# Mutating a nanobody against CbiX

The target is CbiX, a bacterial protein of cobalamin biosynthesis. The site on it is largely helical, with charged side chains beside a hydrophobic patch that extends onto neighboring strands and loops.

Target sequence: MQAFLLIDHGSRRKEANALLNDVVSQVKARIGEGAIVEPAHMEIAEPTIAQGFARCVEQGASIIVAHPFMLAPGRHVREDLPRLVAEAAESHQGVRFVLAGPLGTHHGVIDAVVERCGSALAAAQD

Starting nanobody sequence: DVQLVESGGGLVQAGGSLRLSCAASGFTFSSYDMYWGRQAPGKGREWVSGIISDDNYTAYASSVKGRFTISRDNAKNTLYLQMNNLKPEDTALYYCAKPLSAFGFDLYWGQGTQVTVSS

Co-folded model of the target and the binder:
């Protein structure tokens, strides 16, 4: 049973943290019934990586894909993220994890940029 | 082609030391974070340690912190893992790894070198 743990930086702003919950909901809907998808924040906000990881395990995950929901992880993320996920996994014997790549220049990201700019341009031409 | 060739494994008694090497080629070694991972028999591969290309910041899994030291020599395109105070639970196949991109955590893994720690 696989799970996706979607990880952002975390924010003092509740609206920024709620964005990740919306992403989780939409990913769950796309995968379909029985999907295990959980949010986590590296710092500041709950759920933490440890808490999100544990929630995946509680739902029956034996492999957890940890995805940095970020365009390009900076030095701080590259320093801490692998360690924090590895530490979370240490509490759960028999559960493995894999780190996935960031959003980066994935074609979906580029498509969203083109659409957003196009919509703004169209609105300005009114 | 990217190549990662690990060496320096072997049989060692508990409390002993080993130094692993990873010879890298086919990419600009100094531009990439580098990692060590390991796989014990019947278990999945686990992250052990990493070293960041920007400033040589190092990080370790809690199970090895204080006993293992990751380092790199960019002039020789070589990654190292100094393993001290070895324990039987450190018995595993040890791999070095390179991210597929400079920003990513998707890893290209070497073939591994066996470390066996007897009690």
């Amino acid at each position: 049973m696989q799970a996706f743990l979607l990880i952002d930086h975390g924010s003092r702003r509740k609206e920024a943290n709620a964005l990740l919950n919306d992403v989780v909901s939409q990913v769950k809907a796309r995968i379909g019934e029985g999907a295990i998808v959980e949010p986590a924040h590296m710092e500041i906000a709950e759920p933490t990586i440890a808490q999100g990881f544990a929630r995946c395990v509680e739902q029956g995950a034996s492999i957890i894909v940890a995805h940095p929901f970020m365009l390009a992880p900076g030095r701080h993320v590259r320093e801490d993220l692998p360690r924090l996920v590895a530490e979370a996994a240490e509490s759960h014997q028999g559960v493995r994890f894999v780190l996935a790549g960031p959003l980066g220049t994935h074609h979906g990201v580029i498509d969203a940029v083109v659409e957003r700019c196009g919509s703004a341009l169209a609105a300005a031409q009114d | 082609d990217v190549q990662l060739v690990e060496s320096g494994g072997g049989l060692v008694q508990a409390g002993g030391s080993l130094r692993l090497s990873c010879a890298a080629s086919g990419f600009t070694f100094s531009s990439y974070d580098m990692y060590w991972g390991r796989q014990a028999p019947g278990k999945g591969r686990e992250w052990v340690s990493g070293i960041i290309s920007d400033d040589n910041y190092t990080a370790y899994a809690s199970s090895v912190k204080g006993r293992f030291t990751i380092s790199r020599d960019n002039a020789k395109n070589t990654l190292y893992l100094q393993m001290n105070n070895l324990k039987p639970e450190d018995t595993a196949l040890y791999y070095c790894a390179k991210p597929l991109s400079a920003f990513g955590f998707d890893l290209y893994w070497g073939q591994g070198t066996q470390v066996t720690v007897s009690s």

All structures and binding effects described here are computed, not measured. Residues are numbered sequentially along each chain, without an antibody numbering scheme. Each mutant is compared with its parent, the best design up to that point.

## A59W and D106E

Binder Ala59, in CDR2, only grazes target Glu79, while Asp106, in CDR3, hydrogen-bonds to the backbone of target Gly101. Carrying A59W and D106E, the binder forms an interaction predicted to be stronger than the parent's.

Trp59 rests against target Pro82, Arg83 and Ala86, and Glu106 against target Ala100 and Gly101. Binder Trp47 shifts from target Arg83 and Ala86 to Phe97 and Leu99, and binder Tyr57 gains a hydrogen bond to Arg83. The large indole plausibly buries more surface, but neither mutation can be credited alone. Both are carried forward.

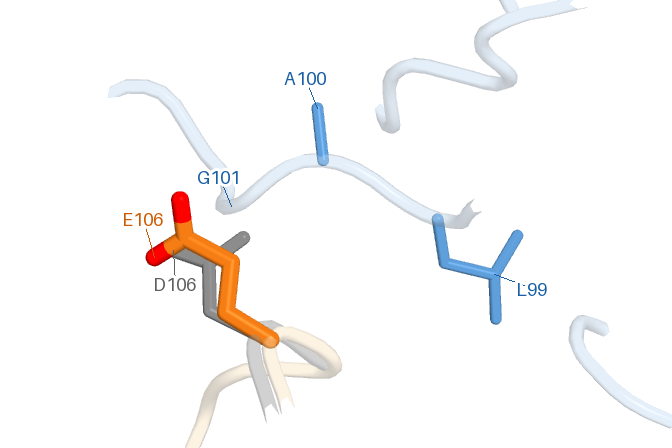
D106E is shown with the old side chain in gray, the new one in orange, and target Leu99, Ala100 and Gly101 in blue. Only one of the repeated predictions is pictured each time, with dashes for its possible hydrogen bonds; some don't hold up in repeat predictions, and the text doesn't count them.

## Y35D

Binder Tyr35, in CDR1, lightly contacts target Arg78 and Pro82. Y35D leaves the predicted hold on the target far looser.

No reliable binding geometry emerges, and the parent stays. The ring may fill space where a short, charged side chain would be poorly solvated.

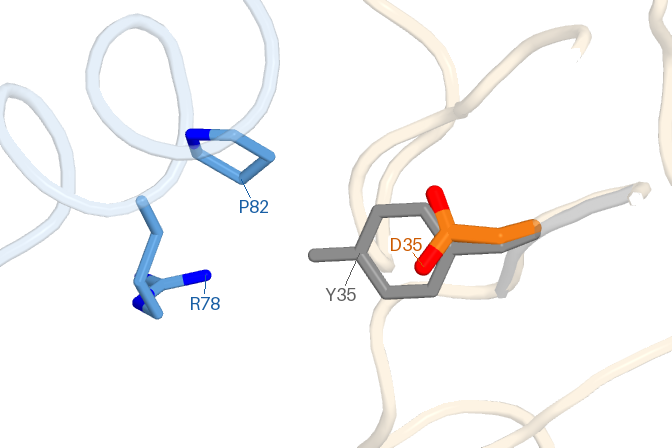
Y35D is laid onto the parent's pose beside target Arg78 and Pro82.

## D55I

Binder Asp55, in CDR2, forms a salt bridge with target Arg75 but lies near the like charge of target Glu79. Given D55I, the binder is expected to bind far worse.

The mutant cannot be placed with confidence and is dropped. The missing salt bridge is one possible cause, but a β-branched side chain may also suit this loop's shape poorly.

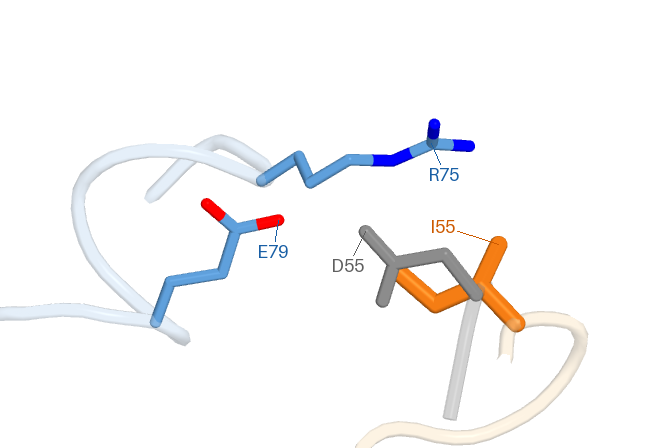
D55I is shown with target Arg75 and Glu79.

## Y35M and F103I

Binder Tyr35 brushes target Arg78 and Pro82, and Phe103, in CDR3, brushes target Pro73 and Pro102. Once Y35M and F103I are made, the binder is predicted to grip far more loosely than the parent.

The modelled complex is uncertain, and neither mutation is kept. Each removes an aromatic ring, and their effects cannot be separated here.

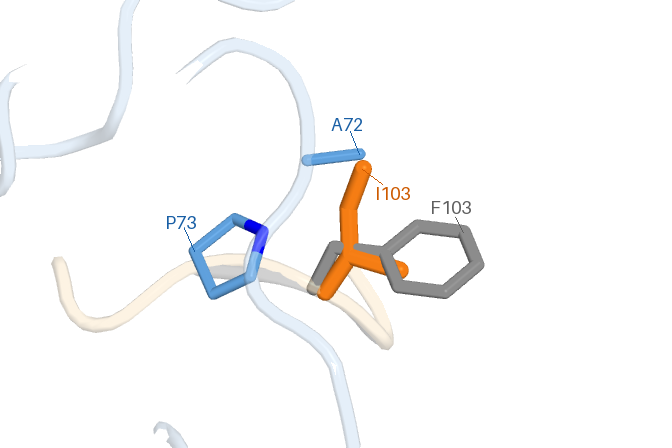
F103I is shown with target Ala72 and Pro73.

## D54I

Binder Asp54, in CDR2, lies against target Arg75 and forms a salt bridge with target Arg78. Carrying D54I, the binder has a weaker computed interaction than the parent.

Ile54 scarcely reaches either arginine. Binder Ser53 gains a hydrogen bond to Arg78, but binder Asp33 loses its packing there, and binder Tyr57 loses its bond to target Arg83. A carboxylate probably suits this positive patch better than a hydrocarbon does, and Asp54 stays.

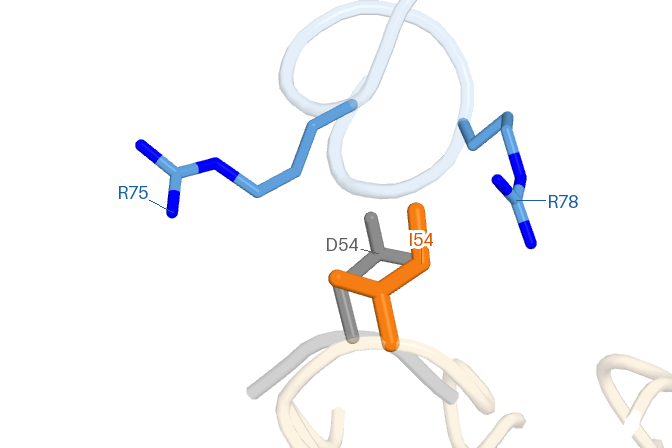
D54I is shown with target Arg75 and Arg78.

## I52N and D55W

Binder Ile52, in CDR2, sits against target Arg78 and Glu79, while Asp55 pairs with target Arg75. Together, I52N and D55W leave the modelled hold far looser.

No dependable pose results, and both are discarded. Tryptophan may crowd the loop, asparagine may give up useful packing, or both.

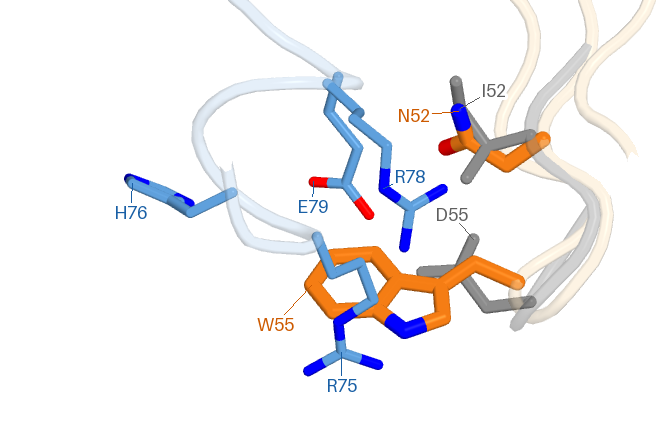
D55W and I52N are laid onto the parent's pose near target Arg75, His76, Arg78 and Glu79.

## E106S

Binder Glu106 lies along target Ala100 and Gly101. If the binder is given E106S, it is expected to bind far worse.

Its position on the target becomes uncertain, and Glu106 stays. Serine may be too short to reach this loop, or may lack a needed negative charge.

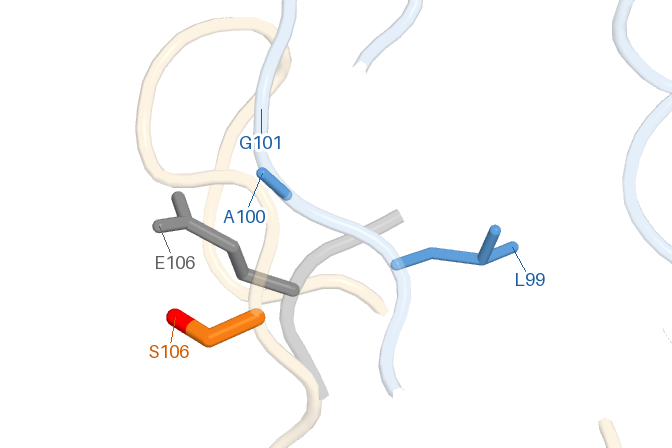
E106S is laid onto the parent's pose beside target Leu99, Ala100 and Gly101.

## Y57N and E106H

Binder Tyr57, in CDR2, leans on target Glu79 and hydrogen-bonds to target Arg83, while Glu106 meets target Ala100 and Gly101. Once Y57N and E106H are made, the predicted grip is far looser than the parent's.

There is no trustworthy complex to inspect, and the pair is dropped. Asparagine probably cannot span the distance that tyrosine does, and histidine removes the carboxylate, so either could be responsible.

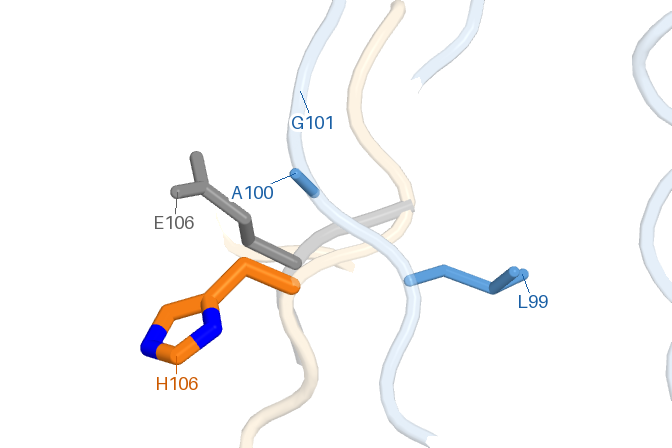
E106H is shown with target Leu99, Ala100 and Gly101.

## G104R and E106R

Binder Gly104, in CDR3, just reaches target Pro102, next to Glu106 on target Ala100 and Gly101. Carrying G104R and E106R, the binder forms a far weaker predicted interaction.

No convincing arrangement is found, so the parent stands. Two long, positive side chains may crowd CDR3 or be repelled by an arginine-rich site.

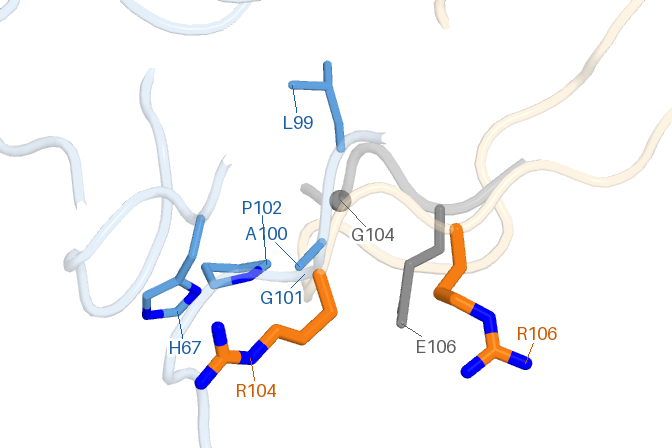
E106R and G104R are laid onto the parent's pose near target His67, Leu99, Ala100, Gly101 and Pro102.

## A102D

Binder Ala102, in CDR3, makes marginal contact with target Arg78. A102D leaves the predicted hold about as it was.

Asp102 is equally marginal and forms no salt bridge, which suggests that an opposite charge needs suitable geometry as well as proximity. The mutation is not kept.

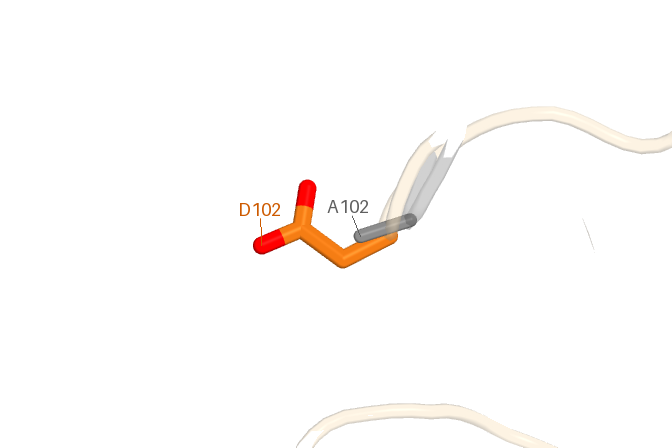
A102D is shown with no target residue close enough to be drawn.

## D55G and P99T

Binder Asp55 pairs with target Arg75 close to target Glu79, while binder Pro99, in CDR3, has no persistent target contact. Given D55G and P99T, the binder is expected to bind far better, and this mutant becomes the parent.

Neither new residue contacts the target steadily. Binder Asp54 moves its salt bridge from target Arg78 to Arg75, replacing its packing there. Binder Ser53 gains a hydrogen bond to Arg78, while binder Asp33 stops packing against that arginine but keeps its salt bridge.

The Asp55 salt bridge is thus dispensable here, so the D55I result more likely reflects shape. Glycine may let CDR2 settle while removing repulsion from Glu79, and threonine may relax CDR3, but neither effect is isolated.

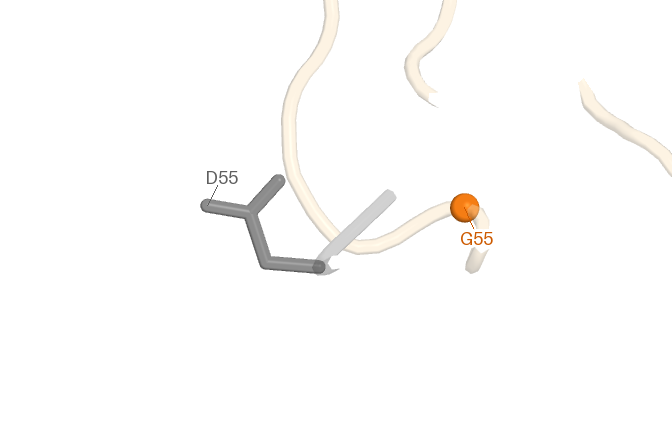
D55G is shown with the old binder laid onto the new pose and no target residue near enough to be drawn.

## I52N

Binder Ile52 still rests on target Arg78 and Glu79. Once I52N is made on its own, the binder is predicted to grip more loosely than the parent.

Asn52 hydrogen-bonds to Glu79, and binder Asn56 and Tyr57 gain bonds to target Arg75 and Asp80, respectively. Binder Ser53 loses its bond to Arg78. Hydrogen bonds must repay the cost of displacing water, and these apparently do not make up for the lost packing. Ile52 stays.

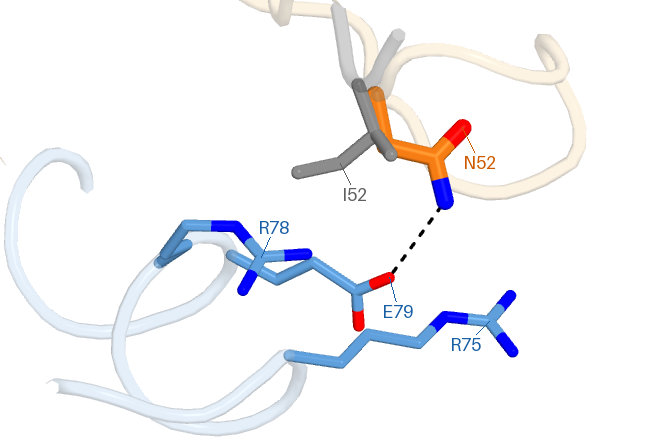
I52N is shown with target Arg75, Arg78 and Glu79.

## D33Q and E106H

Binder Asp33, in CDR1, forms a salt bridge with target Arg78, and Glu106 contacts target Ala100 and Gly101. Carrying D33Q and E106H, the binder has a far weaker computed interaction.

It adopts no well-defined pose, and both mutations are dropped. Losing the salt bridge may matter, but every mutant that replaces Glu106 fares similarly, so the cost of D33Q is unknown.

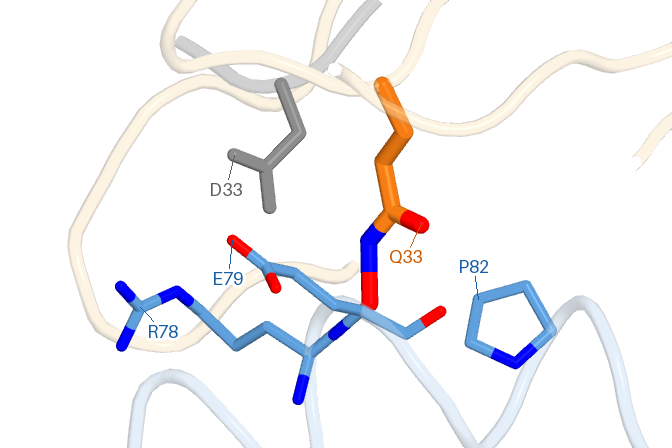
D33Q is shown with target Arg78, Glu79 and Pro82.

## F103G

Binder Phe103 only skims target Pro73 and Pro102. F103G leaves the predicted hold tighter and is carried forward.

Gly103 merely grazes target Arg78, so the contacts do not explain the gain. Less bulk or more backbone freedom may help CDR3 seat itself.

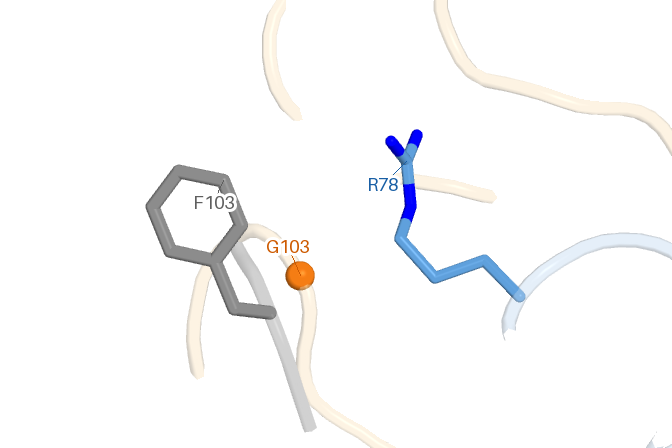
F103G is shown with target Arg78.

## D33Y and Y35G

Binder Asp33 pairs with target Arg78, and Tyr35 now presses against target Pro82. If the binder is given D33Y and Y35G, it is expected to bind far worse.

No credible pose emerges, and the parent is retained. The pair removes both a complementary charge and a packed ring, and either loss could contribute.

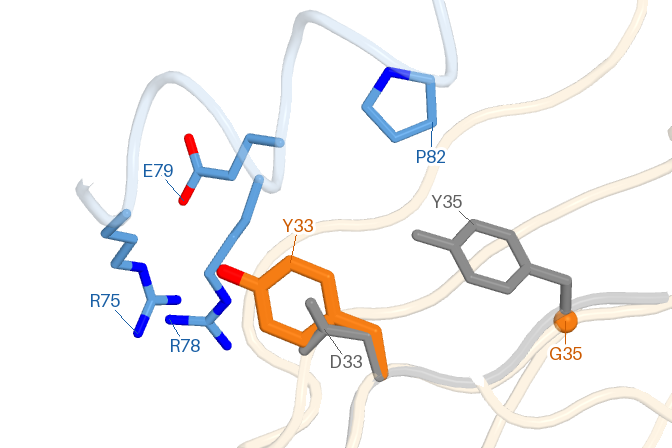
D33Y and Y35G are laid onto the parent's pose near target Arg75, Arg78, Glu79 and Pro82.

## The resulting design

The best design carries D55G, A59W, P99T, F103G and D106E. It is predicted to bind far better than the starting nanobody, and its interface is modelled with confidence.

Final sequence: DVQLVESGGGLVQAGGSLRLSCAASGFTFSSYDMYWGRQAPGKGREWVSGIISDGNYTWYASSVKGRFTISRDNAKNTLYLQMNNLKPEDTALYYCAKTLSAGGFELYWGQGTQVTVSS

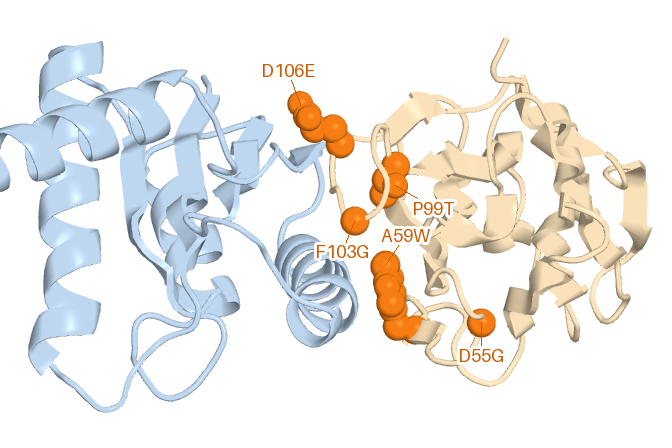
The final complex is shown with the target in pale blue, the binder in pale orange, and side chains that differ from the start as orange spheres.

## What CbiX wants from a binder

The predictions favor aromatic side chains over the target's nonpolar surface. Binder Tyr35, Trp47, Trp59 and Phe105 all meet target Pro82. Phe105 also reaches target Pro68, Pro73, Val77, Arg78, Leu81 and Leu99, although neither it nor Trp47 is tested by mutation.

Along the charged helical surface, the favored design pairs binder Asp33 with target Arg78 and binder Asp54 with target Arg75. Binder Ile52 supplies nonpolar packing, while Ser53, Tyr57 and Ser62 hydrogen-bond to target Arg78, Arg83 and Glu90, respectively. The predictions also favor glutamate at binder position 106, against target Ala100 and Gly101, and glycine at binder positions 103 and 55, the latter seen only alongside Thr99.

They disfavor replacing binder Tyr35 or Glu106, placing bulky hydrophobic residues at positions 54 or 55, and trading the packing of Ile52 for hydrogen bonds.